How do you grip a surface where greasy side chains lie among charged and polar ones? A binder has to cover the first kind without taking water from the second and offering nothing in return. That is the problem posed by our target, a bacterial HIT domain-containing protein, at a site made of a helix and neighbouring strands.

Here is the target: MKTEDFYCEEVLSGKTAVKKVMETENVLAYHHTNPYYPVHIVAIPKKHIPSLLSLEEEDDALLLELFSVIKTVAAQVKAEHGACRVLTNLGTYQDSKHLHWHIAFGKPLK

And here is our starting binder, a nanobody of 118 residues: QWQLVESGGGLVQAGGSLRLSCTASGFTFSEKAMGWYRQTAGNEREWVAFIANFGFTAYADSVKGRFTISRDNAKNTVYLQMNSLKPEDTAVYYCATLLLVTRDSDSWGQGTPVTVSS

Folding the sequences together gives this model.
């Protein structure tokens, strides 16, 4: 479990320095450390939630906070660049078993 | 380049109030989220509050119910109303906006010092 969330735990623990975009009490948004898009921001809850499908009713307040951060960042990306994609992956598309949202613009770098 | 100028700090007794201001120039203020941070000597800057361009606000638990963030887009200004101040609120206060292309939050202003005496 901890091994599969190693990257996110390193970010939240401070072991891997990231360039923060926005932070609230329970949410962190930062520039992706290995970006796949010219503008590539990741938003994560500070609580360990494995995926979108792992959210429970007790997480409703956290989910509202997370979505507000996503909306704030996405609005600025769209205003600055004209468009924004917002996505989260499930299953074998997930590289980390910590819920994370990509907020991105531009053609893929690869 | 953009500029952020903080003001309104000072010395105040515990239980008192201060209103901080941050005036922005060099970017389209109405399209940007704004935040307040604070820093004590020897520590990292700590988030205090955010206000989105669409009105969403969020606060650190340590200040909820005592601090209110607001903005005036006509004046390119964000405010932090600080009530019921405690000695723990003593810090230098900074404002910031989001940097979406590269992290450039190193462009912090000088901040505005707040001292809360017992």
């Amino acid at each position: 479990m901890k091994t599969e969330d190693f990257y996110c735990e390193e970010v939240l623990s401070g072991k891997t320095a990231v360039k923060k975009v926005m932070e609230t009490e329970n949410v962190l948004a930062y520039h992706h450390t290995n970006p796949y898009y010219p503008v590539h921001i990741v938003a994560i809850p500070k609580k360990h939630i494995p995926s979108l499908l792992s959210l429970e009713e007790e997480d409703d307040a956290l989910l509202l906070e997370l979505f507000s951060v996503i909306k704030t960042v996405a609005a600025q990306v769209k205003a600055e660049h004209g468009a924004c994609r917002v996505l989260t992956n499930l299953g074998t598309y997930q590289d980390s078993k910590h819920l994370h949202w990509h907020i991105a613009f531009g053609k893929p770098l690869k | 380049q953009w500029q952020l100028v903080e003001s309104g700090g000072g010395l105040v007794q515990a239980g008192g109030s201060l209103r901080l201001s941050c005036t922005a120039s060099g970017f389209t203020f109405s399209e940007k989220a704004m935040g307040w941070y604070r820093q004590t000597a020897g520590n990292e800057r700590e988030w205090v509050a955010f206000i989105a361009n669409f009105g969403f606000t969020a606060y650190a638990d340590s200040v909820k119910g005592r601090f209110t963030i607001s903005r005036d887009n006509a004046k390119n200004t964000v405010y932090l109303q600080m009530n019921s101040l405690k000695p723990e609120d003593t810090a230098v206060y900074y404002c910031a906006t989001l940097l979406l292309v590269t992290r450039d939050s190193d462009s912090w202003g000088q901040g505005t010092p707040v001292t809360v005496s017992s």

Every structure, and every verdict on whether a change helps binding, is computed rather than measured. Numbering runs sequentially along each chain and follows no antibody scheme. A script makes changes in the binder's three variable loops, CDR1 to CDR3, always working from the best design so far, which we call the reference. The starting design is our first reference, and it cannot be placed on the target with confidence.

## Mutant 1

We begin in CDR3 with Leu99Thr and Arg103Trp, and we'd expect binding to be weaker than the reference's. A leucine becomes smaller and more polar, while a positive charge gives way to a large ring. Neither design has a reliable placement, so contacts cannot tell us why the pair loses.

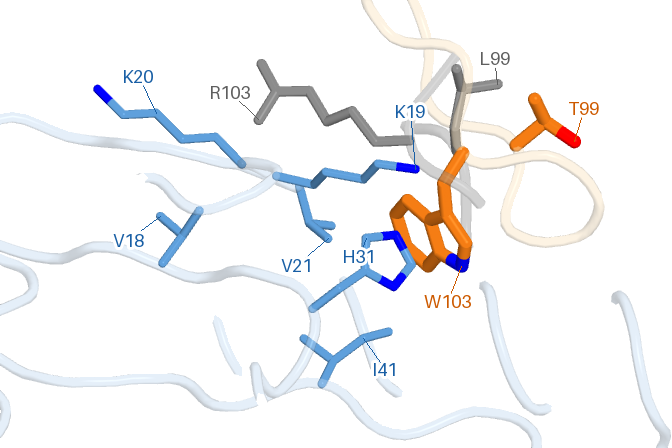
Leu99Thr and Arg103Trp are shown near target Lys19, Val21, His31 and Ile41, with old side chains gray, new ones orange and target residues blue. Throughout, dashed lines are the polar contacts of just the one model drawn; the text counts only contacts that most of the models share.

## Mutant 2

With Leu99Asn and Leu100Arg in place, predicted binding falls. Two adjacent CDR3 leucines become an amide and a cation, both costlier to bury. That may matter at one position or both, but they change together and the binding geometry is uncertain.

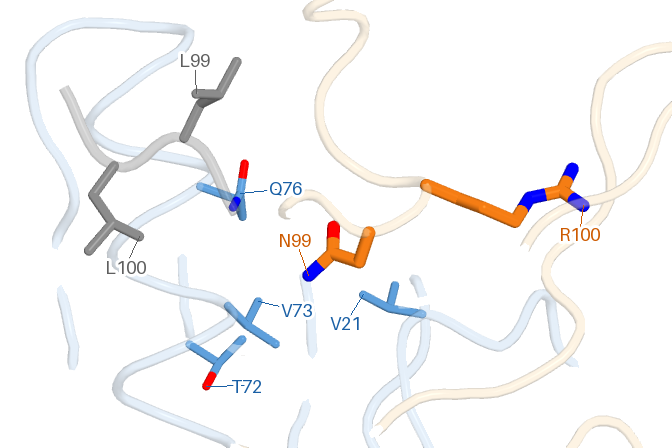
Leu99Asn and Leu100Arg appear by target Val21, Thr72, Val73 and Gln76, with the old binder laid onto the new pose.

## Mutant 3

Against the reference, Phe54Ile in CDR2 with Leu100Gln in CDR3 likely loses on predicted binding. The first change removes a ring but stays hydrophobic, and the second makes a greasy position polar. We have no trustworthy structure to help divide the blame.

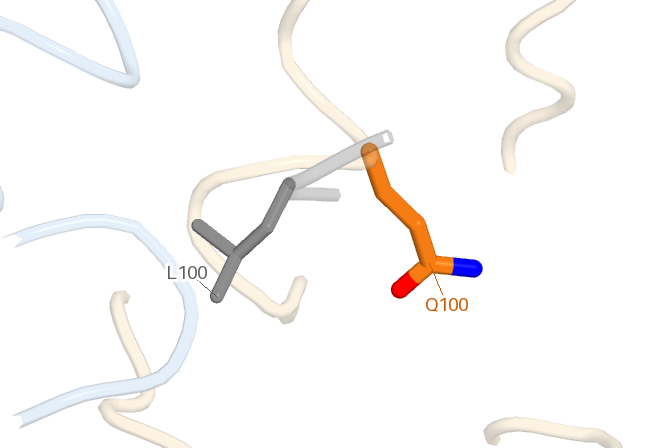
Leu100Gln is shown with the old binder overlaid on the new pose and no target residue close enough to draw.

## Mutant 4

With Ala33Asn in CDR1, the modelled binder plausibly holds the target less well. This change stands alone, so the loss belongs to it. Perhaps an amide is too large or too polar to replace this methyl group, though without a settled pose that is a guess.

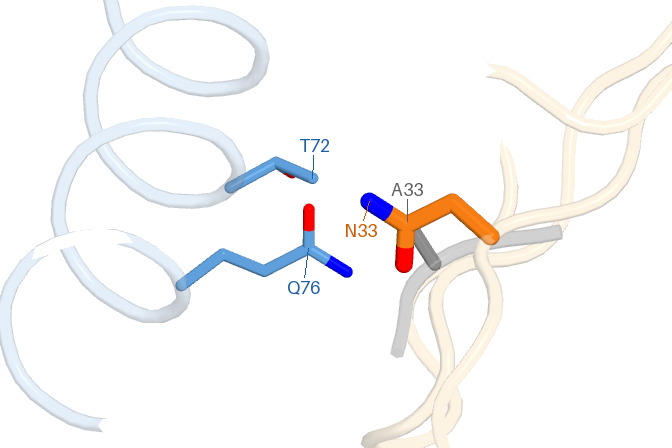
Ala33Asn is drawn with target Thr72 and Gln76.

## Mutant 5

As a result of Lys32Val in CDR1 and Ala58Leu in CDR2, computed affinity decreases. Both introduce branched hydrocarbon side chains, and one removes a charge. The binder still finds no definite seat, so added greasiness is apparently not enough.

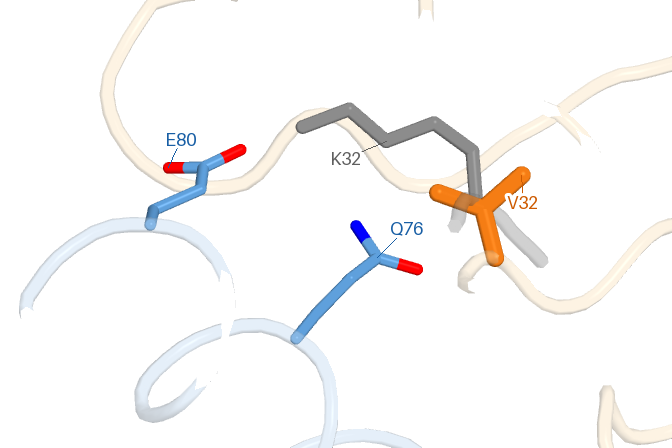
Lys32Val is drawn with target Gln76 and Glu80.

## Mutant 6

For the mutant carrying Glu31Asp and Leu98Tyr, we'd expect weaker binding than the reference's. The CDR1 acid shortens by one carbon, and the CDR3 leucine becomes a bulky phenol. The second is the bigger chemical step, but nothing isolates it, and the contacts remain uncertain.

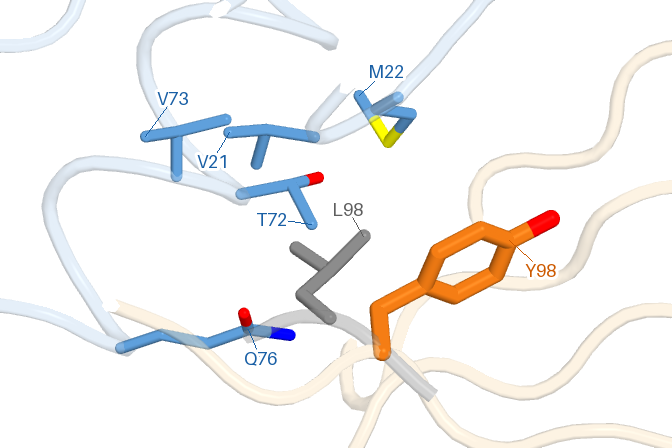
Leu98Tyr appears among target Val21, Met22, Thr72, Val73 and Gln76.

## Mutant 7

With Phe54Gln alone in place, predicted binding drops. A flat, hydrophobic ring in CDR2 becomes a flexible, polar amide. We cannot see a dependable interface, but we might infer that the ring is useful, which also fits the earlier loss by the pair containing isoleucine here.

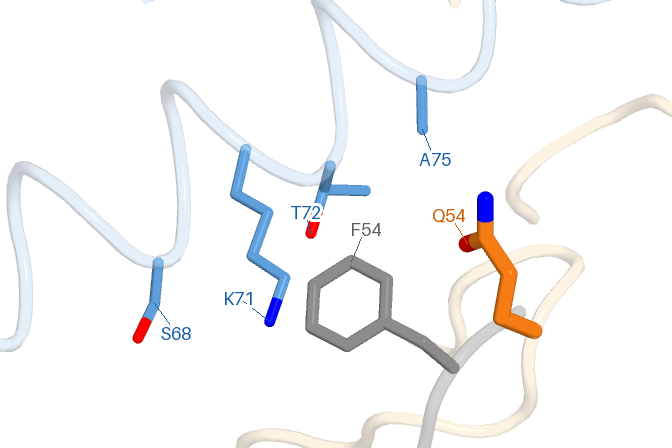
Phe54Gln is shown beside target Ser68, Lys71, Thr72 and Ala75.

## Mutant 8

Set against the reference, Phe54Glu with Leu98Ser is predicted to lose on binding. CDR2 trades its ring for an acid, and CDR3 trades a leucine for a small alcohol. Lost hydrophobic surface is a reasonable suspect, although the docking is too uncertain to confirm it.

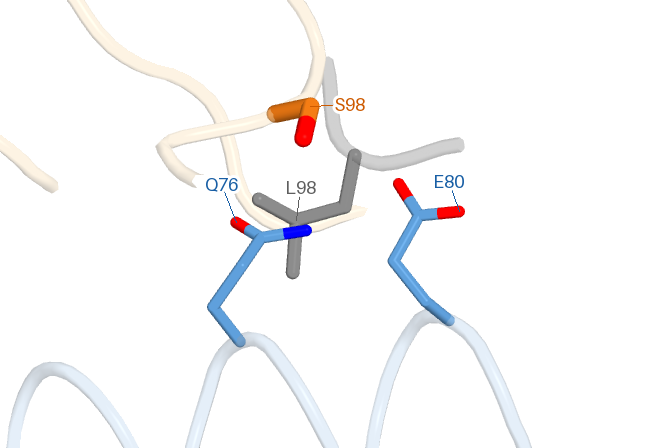
Leu98Ser appears near target Gln76 and Glu80, with the old binder superimposed on the new pose.

## Mutant 9

Given Leu100Ser and Val101Ser, the binder plausibly binds worse, according to the prediction. Two neighbouring hydrophobic residues in CDR3 become small and readily hydrated. Either could be responsible, and again no well-defined complex emerges to guide us.

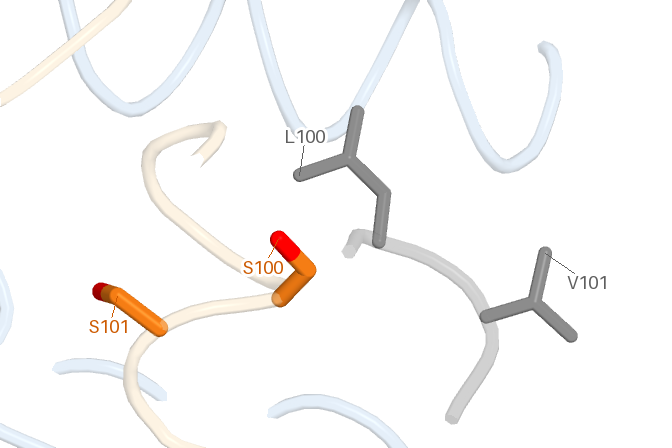
Leu100Ser and Val101Ser are shown with the old binder laid onto the new pose and no target residue within drawing range.

## Mutant 10

Following Lys32His in CDR1 and Phe50Lys in CDR2, computed affinity goes down. In effect, one loop gives up a lysine for a ring while the other does the reverse. The binder's position is unresolved, so the loss goes unexplained.

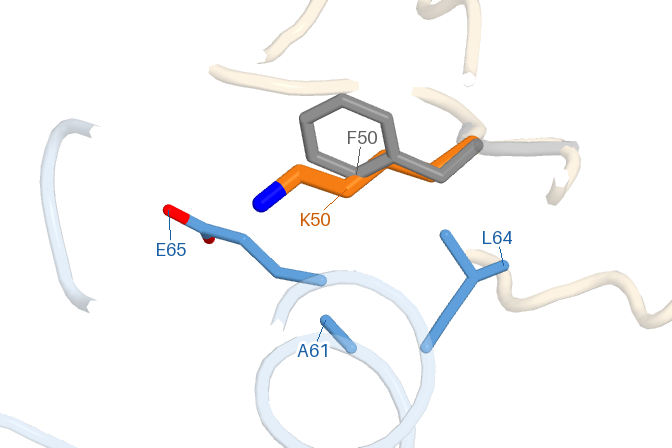
Phe50Lys appears by target Ala61, Leu64 and Glu65, with the old binder overlaid on the new pose.

## Mutant 11

For Arg103Pro with Asp104Thr, we'd expect binding to fall short of the reference's. CDR3 loses two opposite charges, and proline restricts its backbone. The loop may change shape, but we have no firm placement to check that against. The starting design remains the reference.

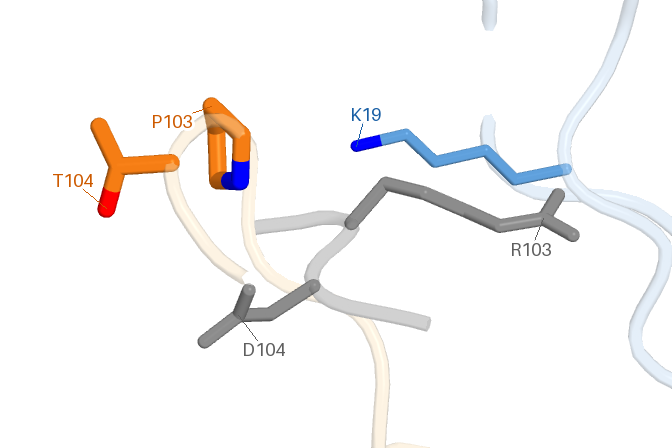
Arg103Pro and Asp104Thr appear near target Lys19, with the old binder superimposed on the new pose.

## Mutant 12

With Lys32Tyr in CDR1 and Asn53His in CDR2, predicted binding rises. Where the reference has no dependable pose, we now have contacts to read. The binder's Tyr32 rests against Gln76, Ala79 and Glu80 on the target helix, while its His53 just grazes target Lys71 and Ala75.

Tyrosine seems suited to such a mixed surface: its ring can cover an alanine and the carbon stems of polar side chains, while its hydroxyl tolerates water. Still, neither change is tested alone here, so the credit goes to the pair. Both are carried into the new reference.

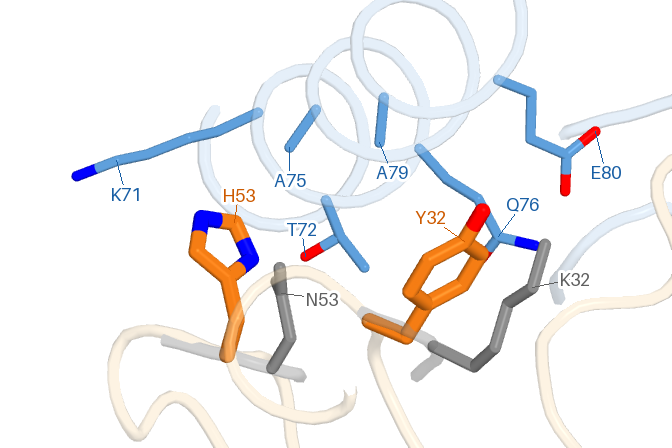
Lys32Tyr and Asn53His are shown along target Lys71, Ala75, Gln76, Ala79 and Glu80.

## Mutant 13

Against this reference, Ala58Ser in CDR2 likely loses on modelled binding. Alanine sits against target Thr24, and serine does too, with no hydrogen bond to show for its added hydroxyl. Elsewhere, the binder's framework Trp47 gains contact with Thr24, while its Tyr32 loses touch with target Ala79. An unrewarded polar group or a small shift in seating could explain the loss. We keep alanine.

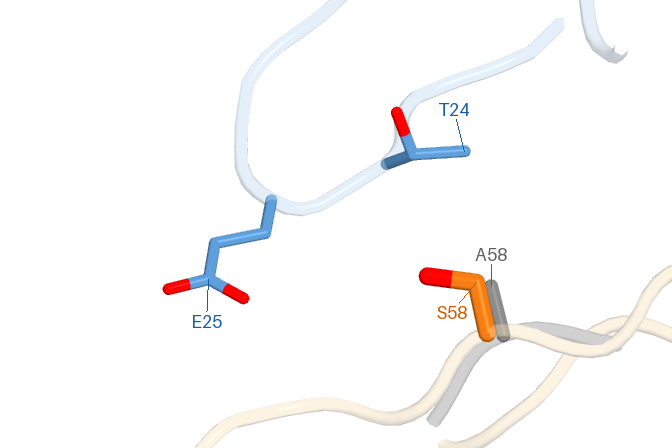
Ala58Ser is drawn with target Thr24 and Glu25.

## Mutant 14

With Val101Gly in CDR3, the modelled binder plausibly grips the target better. Valine lies against target Lys19 and His31 and makes a backbone hydrogen bond to His31. Glycine gives up nearly all of that, only brushing His31. Next door, however, the binder's Thr102 gains a hydrogen bond to target Glu80.

Glycine allows backbone angles that valine resists, so we can infer that the loop may settle more comfortably, repaying the local loss. This mutant becomes the reference.

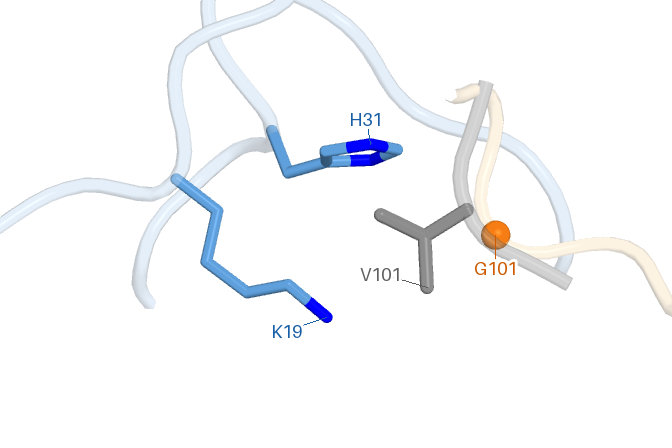
Val101Gly is drawn with target Lys19 and His31.

## Mutant 15

As a result of Phe50Met in CDR2 and Leu99Arg in CDR3, predicted affinity increases. The contacts do not explain why. Methionine leans on target Met22 just as phenylalanine does, and arginine keeps leucine's backbone hydrogen bond to target His31. A flexible methionine might fit more snugly, or arginine might suit a partly exposed position, but we cannot separate the two. Both join the reference.

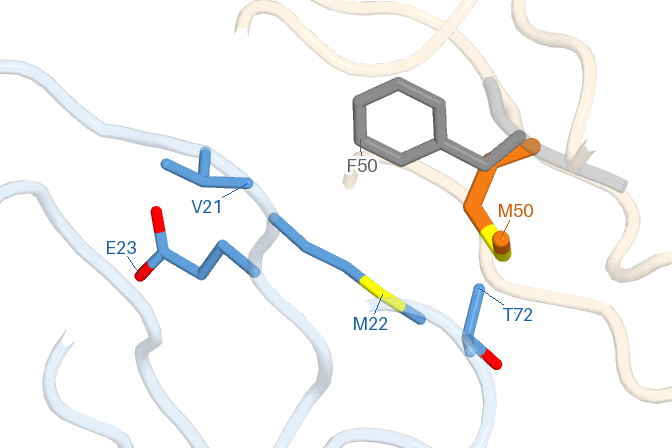
Phe50Met appears beside target Val21, Met22, Glu23 and Thr72.

## Mutant 16

For the His53Ile mutant, we'd expect binding to be far weaker than the reference's. This CDR2 histidine only skims target Lys71 and Ala75. Isoleucine keeps the faint touch on Ala75 and loses Lys71, while the binder's Trp47 picks up target Glu23.

Such modest differences hardly account for so large a loss. Histidine's flat, polar ring may suit the edge of the interface, or support the loop's shape, in a way that a branched hydrocarbon cannot. Histidine stays.

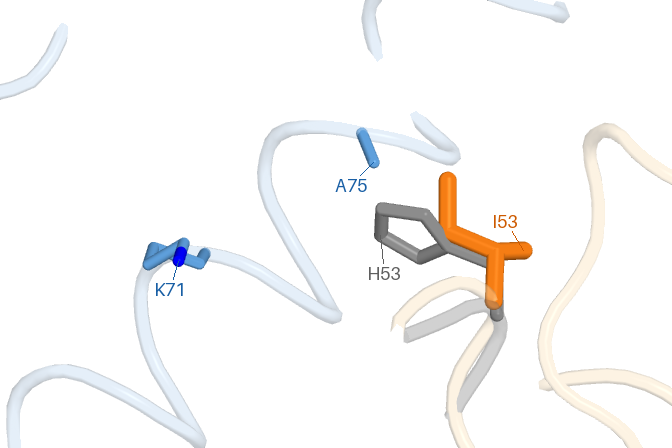
His53Ile is drawn with target Lys71 and Ala75.

## Mutant 17

With His53Asn and Gly101Val in place, restoring two starting residues, predicted binding falls steeply. In CDR2, asparagine loses histidine's light contacts with target Lys71 and Ala75 and finds no lasting partner. In CDR3, valine presses more fully on target His31 than glycine does, but the binder's Thr97 loses its hydrogen bond to target Gln76.

The result agrees with the single changes at these positions, though we cannot say how much each reversal costs. Neither is kept.

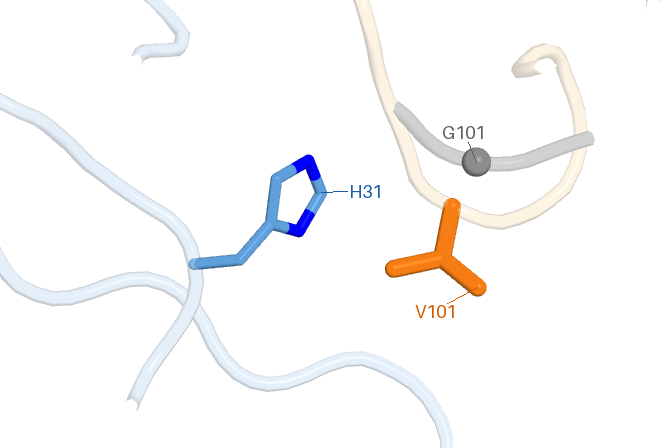
Gly101Val is drawn with target His31.

## The design and its target

The best design overall is mutant 15, carrying Lys32Tyr, Phe50Met, Asn53His, Leu99Arg and Val101Gly. It is predicted to bind far better than the start, with moderate confidence in the modelled interface.

Here is its sequence: QWQLVESGGGLVQAGGSLRLSCTASGFTFSEYAMGWYRQTAGNEREWVAMIAHFGFTAYADSVKGRFTISRDNAKNTVYLQMNSLKPEDTAVYYCATLRLGTRDSDSWGQGTPVTVSS

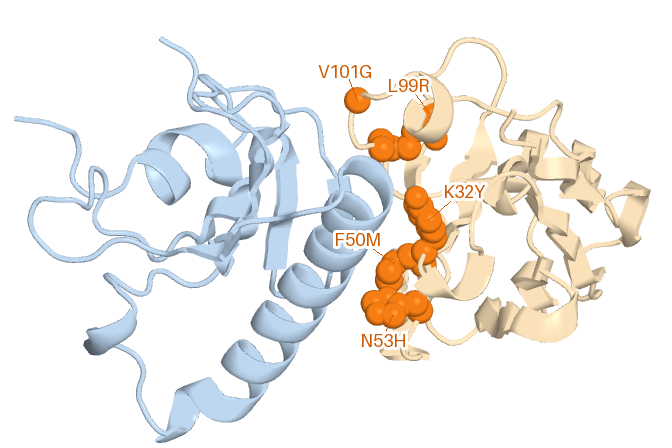
The whole final complex shows the target in pale blue and the binder in pale orange, with side chains that differ from the start as orange spheres.

So what does this target want? Along its helix, the predictions favor aromatic rings: binder Tyr32 against target Gln76, Ala79 and Glu80, and binder Phe54 against target Ser68, Lys71 and Thr72. They also favor the binder's Leu98, spanning target Val21, Thr72, Val73 and Gln76, and its Leu100, covering target Gln76 and Val77. On the strand, the favored side chains are nonpolar, with binder Met50, Phe56 and Ala58 together covering target Met22 and Thr24.

Polar links complete the modelled interface. Target Gln76 forms hydrogen bonds with binder Thr97 and, through a backbone contact, Leu98. Binder Arg99 has its backbone bond to target His31, and binder Lys64 forms a salt bridge with target Glu25. Target Glu80 bonds to binder Thr102 and lies against binder Trp2.

Two binder positions matter more than their contacts suggest: the predictions favor histidine at 53 and glycine at 101. They argue against isoleucine at 53 most strongly, and against valine at 101, asparagine at 33, glutamine at 54 and serine at 58. Replacing Leu98 or Leu100 also looks unfavorable, although that evidence comes only from paired changes.